A binder for this site on a DUF2262 domain-containing protein from Bacteroidota has two kinds of chemistry to satisfy. The surface is rich in aspartate and glutamate, which are costly to take out of water without a polar partner, yet among them lie aromatic rings that offer nonpolar packing. All structures and effects described here come from computation, not experiment.

Target sequence: MDKFKNLKLEDDVVTGKYNYYDGEVDVEFDLEEDDTEMDDFSELISDANNWIENLTQENLNELKTKIAKELTDSAYSDSDYKPTEKDYKDLENELTLTDVRFFPDQVISLVFKAKKEYPDMDIYCQIDNEFQVEDLFVE

Starting minibinder, 84 residues: NRSRRRRPKRSKRGELAAKIAAQLRRAIKEGDLEKILQGELLEKIVEKFRKLIKKNTDSEEDFEEMMEIFFRLLPRDIAEAAAQ

Structure prediction before any mutation:
Amino acid sequence: MDKFKNLKLEDDVVTGKYNYYDGEVDVEFDLEEDDTEMDDFSELISDANNWIENLTQENLNELKTKIAKELTDSAYSDSDYKPTEKDYKDLENELTLTDVRFFPDQVISLVFKAKKEYPDMDIYCQIDNEFQVEDLFVE
Amino acid sequence: NRSRRRRPKRSKRGELAAKIAAQLRRAIKEGDLEKILQGELLEKIVEKFRKLIKKNTDSEEDFEEMMEIFFRLLPRDIAEAAAQ
Repeated sequence: MDKFKNLKLEDDVVTGKYNYYDGEVDVEFDLEEDDTEMDDFSELISDANNWIENLTQENLNELKTKIAKELTDSAYSDSDYKPTEKDYKDLENELTLTDVRFFPDQVISLVFKAKKEYPDMDIYCQIDNEFQVEDLFVE
Repeated sequence: NRSRRRRPKRSKRGELAAKIAAQLRRAIKEGDLEKILQGELLEKIVEKFRKLIKKNTDSEEDFEEMMEIFFRLLPRDIAEAAAQ
């Protein structure tokens, strides 16, 4: 029943791994509290076990399309250049999910890499349980 | 722990870095790499991004920090040519 492997509490964050199709992504559980114990995370982990079934390739691909469009439009918001469908598709195709981070109150942060477009940066997409994007940014 | 790690947040600096990265990658893809490495096109690219950064920073410290990020985002060969 537990879909997460190698769960380990370090510095008030539980980290682990999740087998996602042919690959592996990192997972984190963060109560945003001090002096935590593993048992404190039981409800957050249980909720994540139920939710992670919704992270299908179809749902992820739909999210990637939205991410690529929003990031690309933002990158040229102060420019005369108008992004093309090739620009959108190129970013969409390189978006790679690396982390899923679970927070209290049904907040989920998906972390992507796009090594060519945003080298040495991470793309943070915060969603609710129903894949509604609440924030999207690069750092 | 009072300095408890917070989840990453949107910042003006991160937003500008992302604009630089995307627009720079496009400029390099559209440019002739040979001409970029030989200097004249490189000078135009550097000046374009200097203006973008100046427009989007409020202090000389922020400007210099973002210029450093710009140079780190350059492909290695181009960065070496720009350093001369």

In the starting model, the binder's basic N-terminal loop lies across the target's strands, helix 1 sits against target Ala75, Tyr76, Glu117 and Tyr118, and helix 4 reaches target Pro119. Mutations are always in the binder, and each round is compared with the reference, meaning the best design so far.

## Round 1: positions 22 and 41

p.Ala22Arg + p.Leu41Glu seems to enhance predicted affinity. In helix 1, Ala22 rests against target Glu117 and Tyr118 and makes a backbone hydrogen bond to Tyr76. Arginine keeps all that, adding hydrogen bonds to target Thr72 and Tyr118, packing against Thr72 and Ala75, and a salt bridge to Glu117. Its long stem and charged tip suit this mixed surface. Binder Arg6 also picks up target Asp12 and Asp30.

Position 41, in helix 3, has no lasting target contact either way, so Arg22 is the likelier contributor, although it is not tested alone. Both mutations carry forward.

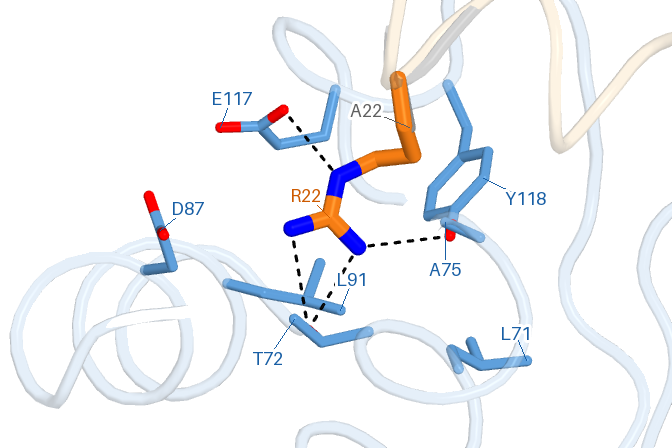
p.Ala22Arg near target Thr72, Ala75, Glu117 and Tyr118, with the old side chain gray, the new one orange and target residues blue. Only one of the repeated predictions is pictured each time, with dashes for its possible hydrogen bonds; a bond that most other predictions lack is treated as absent in the text.

## Round 2: positions 19 and 22

p.Lys19Asn + p.Ala22Arg's replacement, p.Arg22Ile, is predicted to bind worse than the reference. Asn19 still touches target Ala75 but loses lysine's salt bridge to Asp78. Ile22 retains packing against target Glu117 and Tyr118 while giving up arginine's hydrogen bonds and salt bridge. Removing two positive charges from an acidic site plausibly explains the loss, though their shares cannot be separated. Neither mutation is kept.

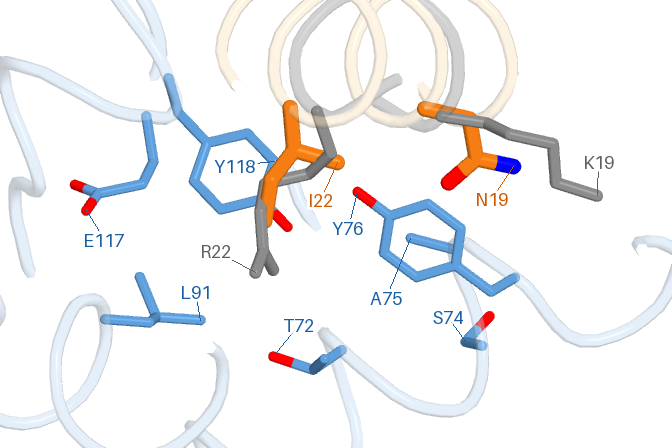
p.Lys19Asn + p.Arg22Ile with target Thr72, Ala75, Tyr76, Glu117 and Tyr118.

## Round 3: positions 8 and 17

The p.Pro8Met + p.Ala17Lys variant is modelled to engage the target about as strongly as the reference. In the loop, methionine covers target Tyr124 and Phe137 as proline does, and extends to Glu139. In helix 1, Lys17 leans on target Met121, which alanine only grazes. The added contact brings no evident gain, and the reference stays.

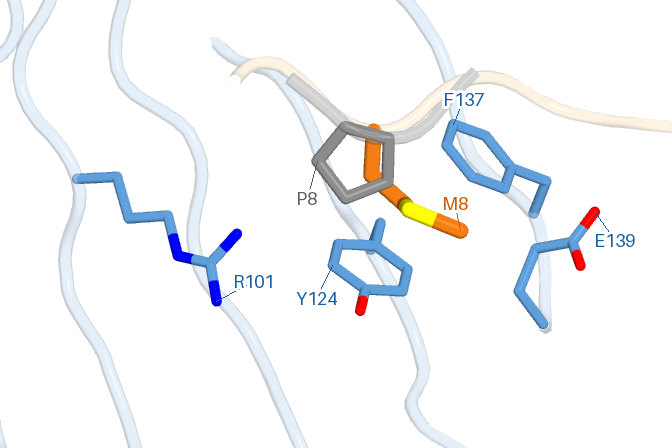
p.Pro8Met with target Tyr124, Phe137 and Glu139.

## Round 4: positions 17 and 25

p.Ala17Lys + p.Arg25Leu seems not to matter for predicted binding. Lys17 again meets target Met121. Further along helix 1, Leu25 stays against target Glu117 but loses the salt bridge to it and the contact with Lys116. Arginine there sits between opposite charges, so its net contribution may be small. The pair is dropped.

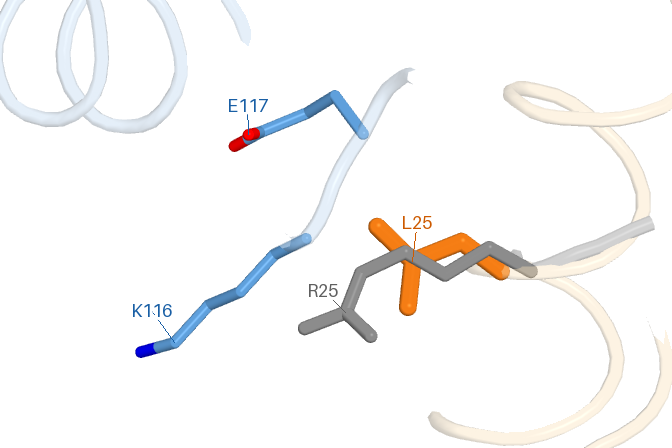
p.Arg25Leu beside target Lys116 and Glu117.

## Round 5: positions 9 and 52

The computed effect of p.Lys9Gln + p.Leu52Phe is neutral for binding. Before and after, loop position 9 only brushes target Phe137 and Glu139, and position 52 in helix 3 hardly reaches target Asp78. Binder Arg6 loses its salt bridges, as it also does in round 4, suggesting that they are dispensable. The reference is unchanged.

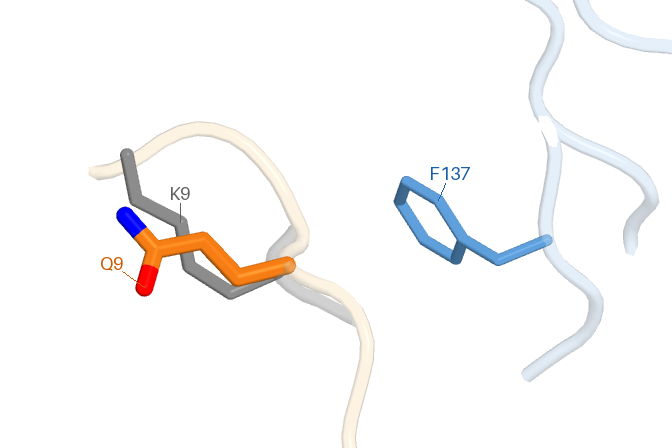
p.Lys9Gln near target Phe137.

## Round 6: positions 8 and 18

p.Pro8Phe + p.Ala18Ser appears to impair modelled binding. Phe8 still lies on target Tyr124 and Phe137. Ser18, in helix 1, keeps alanine's contacts with target Tyr118 and Val138 and even hydrogen-bonds to the tyrosine, but the binder as a whole shifts. A hydroxyl may be awkward in that largely nonpolar spot, or the rigid phenyl ring may need more room. Either could be responsible, and both are discarded.

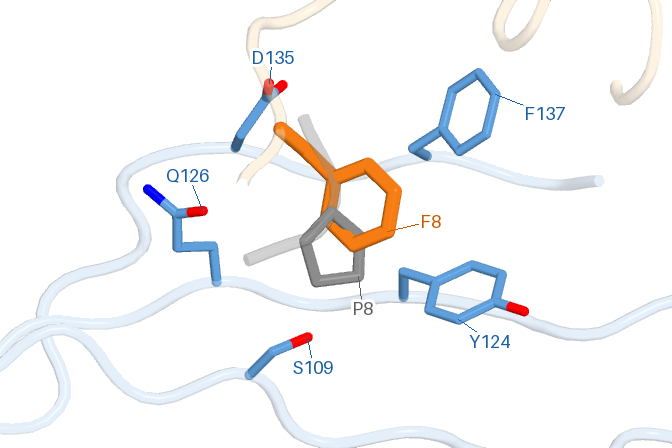
p.Pro8Phe with target Tyr124, Gln126 and Phe137, the old binder superimposed on the new pose.

## Round 7: positions 2 and 8

p.Arg2Tyr + p.Pro8Gln seems to leave predicted affinity intact. Tyr2 skims target Asp34, where arginine has no regular partner. Gln8 preserves the packing against target Tyr124 and Phe137 and adds Glu139, so these rings apparently accept a polar neighbour too. Neither is adopted.

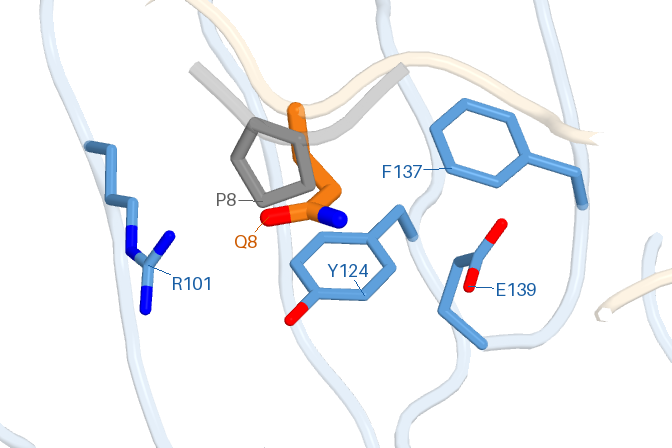
p.Pro8Gln with target Tyr124, Phe137 and Glu139.

## Round 8: positions 8 and 26

Against the reference, p.Pro8Arg + p.Arg26Gln is computed to be equivalent. Arg8 takes proline's place on target Tyr124 and Phe137, while Gln26 in helix 1 keeps arginine's packing against target Tyr76 and Tyr81. Covering those tyrosines may count for more than charge. Binder Arg22 and Arg25 both lose their salt bridges to target Glu117, hinting that Arg22 offers more than an ion pair. The reference stands.

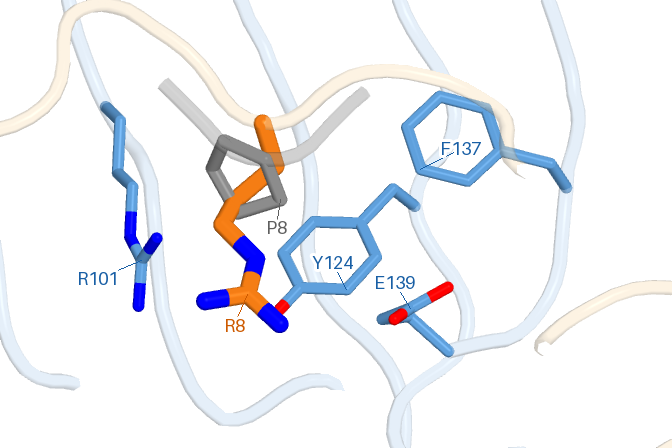
p.Pro8Arg with target Arg101, Tyr124, Phe137 and Glu139.

## Round 9: positions 1 and 20

The p.Asn1Ser + p.Ile20Leu variant is expected to bind about as tightly as the reference. Serine gives up the terminal asparagine's contact with target Asp34, probably a loose one at a chain end. Position 20 in helix 1 holds no target contact with either isomer. Nothing carries forward.

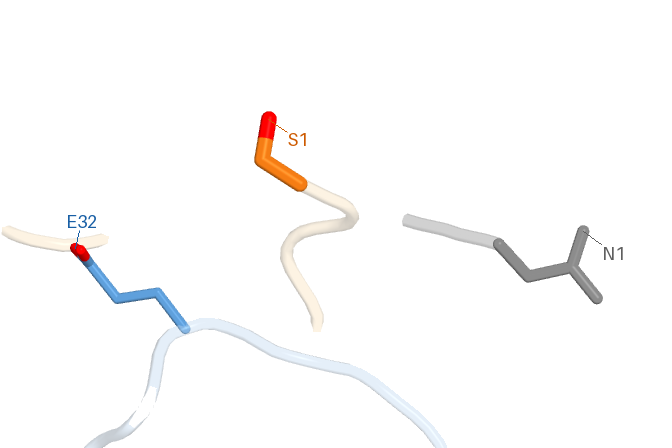
p.Asn1Ser near target Glu32, the old binder overlaid on the new pose.

## Round 10: position 75

p.Pro75Val seems to help predicted binding. Neither residue at this helix 4 position makes a persistent target contact, but next door, binder Arg76 now packs against target Pro119 and forms a salt bridge with Asp120. Binder Ser11 also gains a backbone hydrogen bond to target Glu139, while binder Arg6 releases its acidic partners.

Proline lacks the amide hydrogen that helical bonding needs, so replacing it may let helix 4 present Arg76 better. That mechanism is an inference, but this single mutation does account for the gain. Val75 joins the reference.

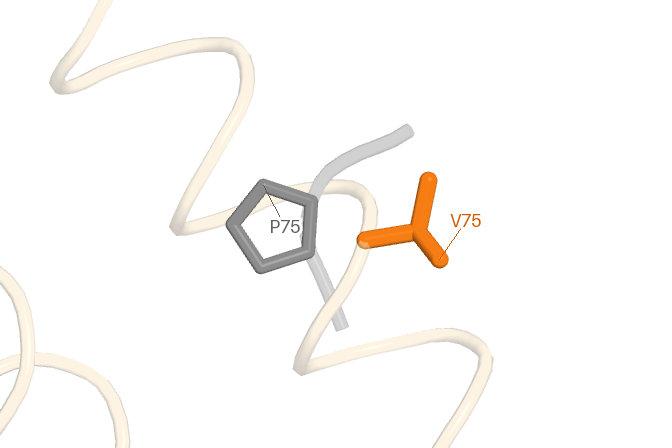
p.Pro75Val, with no target residue close enough to draw.

## Round 11: positions 5 and 11

For p.Arg5Tyr + p.Ser11Lys, the modelled effect on binding is neutral. Tyr5 trades salt bridges with target Asp12 and Asp34 for a glancing touch on Glu32. Lys11 rests against target Glu139 without serine's hydrogen bonds. New contacts from binder Arg6 to target Asp11, Val13 and Asp30 may compensate. The pair is not retained.

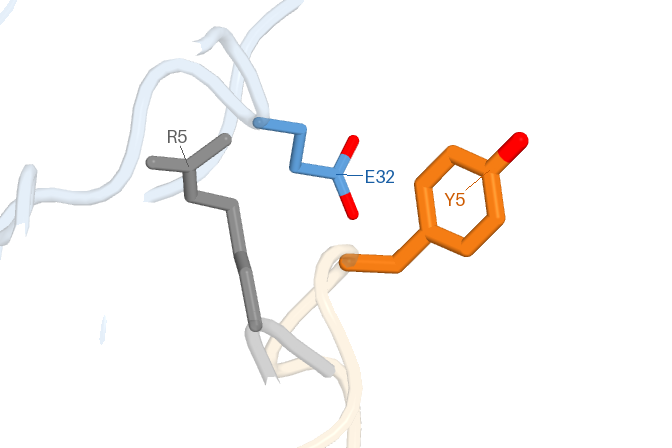
p.Arg5Tyr near target Glu32, the old binder superimposed on the new pose.

## Round 12: positions 8 and 11

p.Pro8Arg + p.Ser11Thr appears to have no real effect on predicted binding. Arg8 again covers target Tyr124 and Phe137, despite approaching the like charge of target Arg101. Thr11 loses the hydrogen bonds to target Glu139, which perhaps add little because water can replace them. The reference stays.

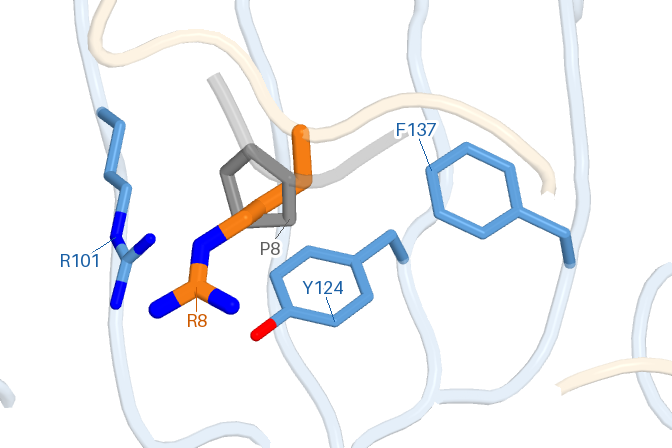
p.Pro8Arg with target Arg101, Tyr124 and Phe137.

## Round 13: position 21

p.Ala21Ile seems to diminish computed affinity. In helix 1, Ala21 sits just within reach of target Glu117, Pro119 and Met121. Isoleucine presses against Met121, but binder Leu73 comes off target Pro119, and binder Arg25 swaps packing against target Lys116 for a hydrogen bond to its backbone. The branched side chain probably crowds the place where helices 1 and 4 meet this target loop. Alanine stays.

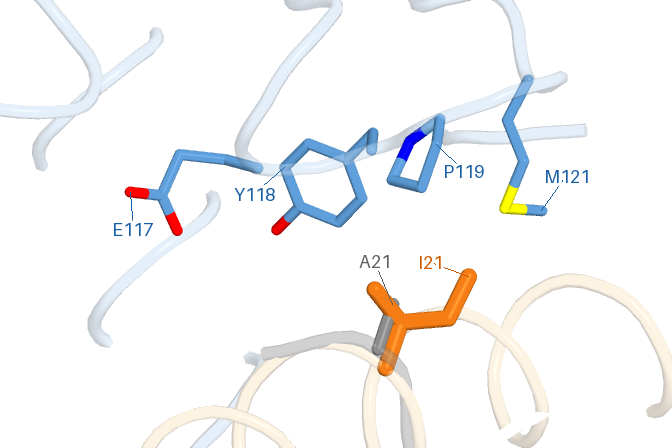
p.Ala21Ile with target Glu117, Tyr118, Pro119 and Met121.

## Round 14: position 1

p.Asn1His comes out level with the reference in predicted binding. Neither side chain settles on the target, as one might expect of a mobile terminus. Binder Ser11 loses its backbone hydrogen bond to target Glu139 at no apparent cost. Histidine is not kept.

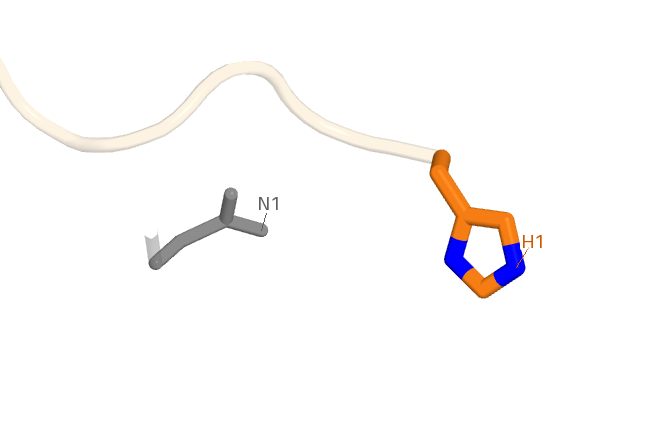
p.Asn1His, the old binder overlaid on the new pose, with no target residue near enough to show.

## Round 15: positions 2 and 7

The p.Arg2Phe + p.Arg7Ser variant is predicted to hold the target about as well as the reference. Phe2 loses a faint contact with target Asp34. Ser7 gives up a salt bridge to target Glu32 and packing against Phe103, only skirting that ring and Arg101. The contacts do not explain why this costs so little. Both arginines remain.

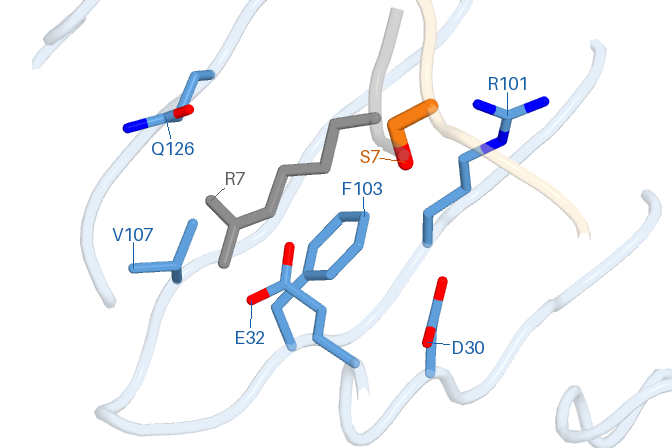
p.Arg7Ser with target Glu32, Arg101 and Phe103.

## Round 16: position 5

p.Arg5Asn seems to make no difference to modelled binding. The salt bridges to target Asp12 and Asp34 give way to a hydrogen bond with the backbone of target Asp11 and contact with Val13. This stretch of loop appears to have several comparable ways to sit. The reference keeps Arg5.

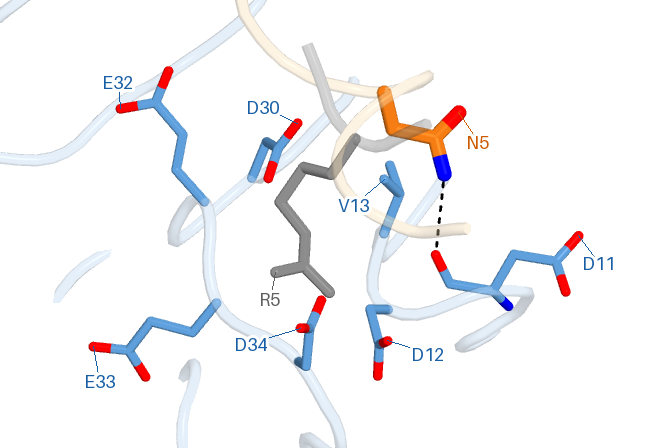
p.Arg5Asn with target Asp11, Asp12, Val13 and Asp34.

## Round 17: positions 2 and 5

The expected effect of p.Arg2Gln + p.Arg5Lys on binding is neutral. Neither new residue keeps a hold on the target, so the salt bridges to target Asp12 and Asp34 vanish even though lysine preserves the charge. This again suggests that they contribute little, and the pair is set aside.

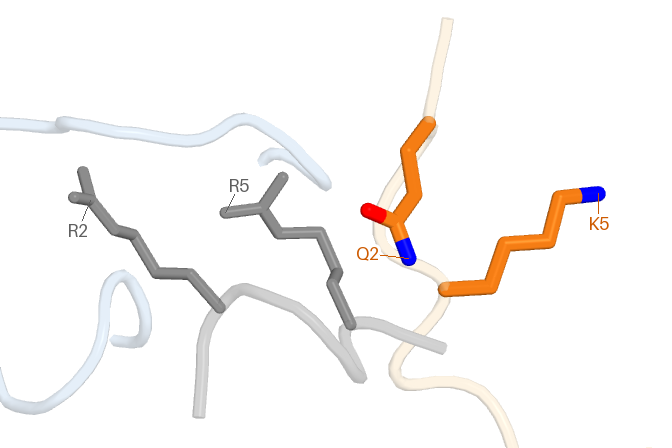
p.Arg2Gln + p.Arg5Lys, the old binder overlaid on the new pose, with no target residue in drawing range.

## The resulting design

The best design carries p.Ala22Arg + p.Leu41Glu + p.Pro75Val and is predicted to bind far better than the start, with a confidently modelled interface.

Final sequence: NRSRRRRPKRSKRGELAAKIARQLRRAIKEGDLEKILQGEELEKIVEKFRKLIKKNTDSEEDFEEMMEIFFRLLVRDIAEAAAQ

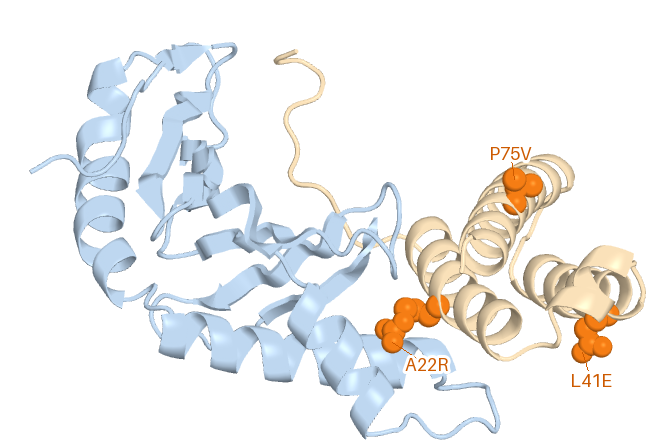
The whole final complex, with the target pale blue, the binder pale orange and side chains that differ from the start as orange spheres.

The predictions favor an interface built on binder helix 1. Arg22 combines packing and polar bonds among target Thr72, Glu117 and Tyr118, while binder Lys19 pairs with target Asp78. Binder Gln23 and a long polar side chain at 26 cover target Tyr76. In helix 4, valine is preferred to proline at 75, with binder Leu73 and Arg76 against target Pro119 and the arginine paired with target Asp120.

The binder's loop is more forgiving. Its Arg10 bridges to target Asp135, though its importance is untested. Position 8 covers target Tyr124 and Phe137 with proline, methionine, glutamine or arginine, and the substitutions tried at 1, 2, 5, 7, 9 and 11 change little.

The predictions argue against isoleucine's bulk at binder position 21, against removing the basic side chains at 19 and 22 together, and against combining Phe8 with Ser18. They favor alanine where helix 1 runs close to the target, and long basic side chains where it can reach the carboxylates.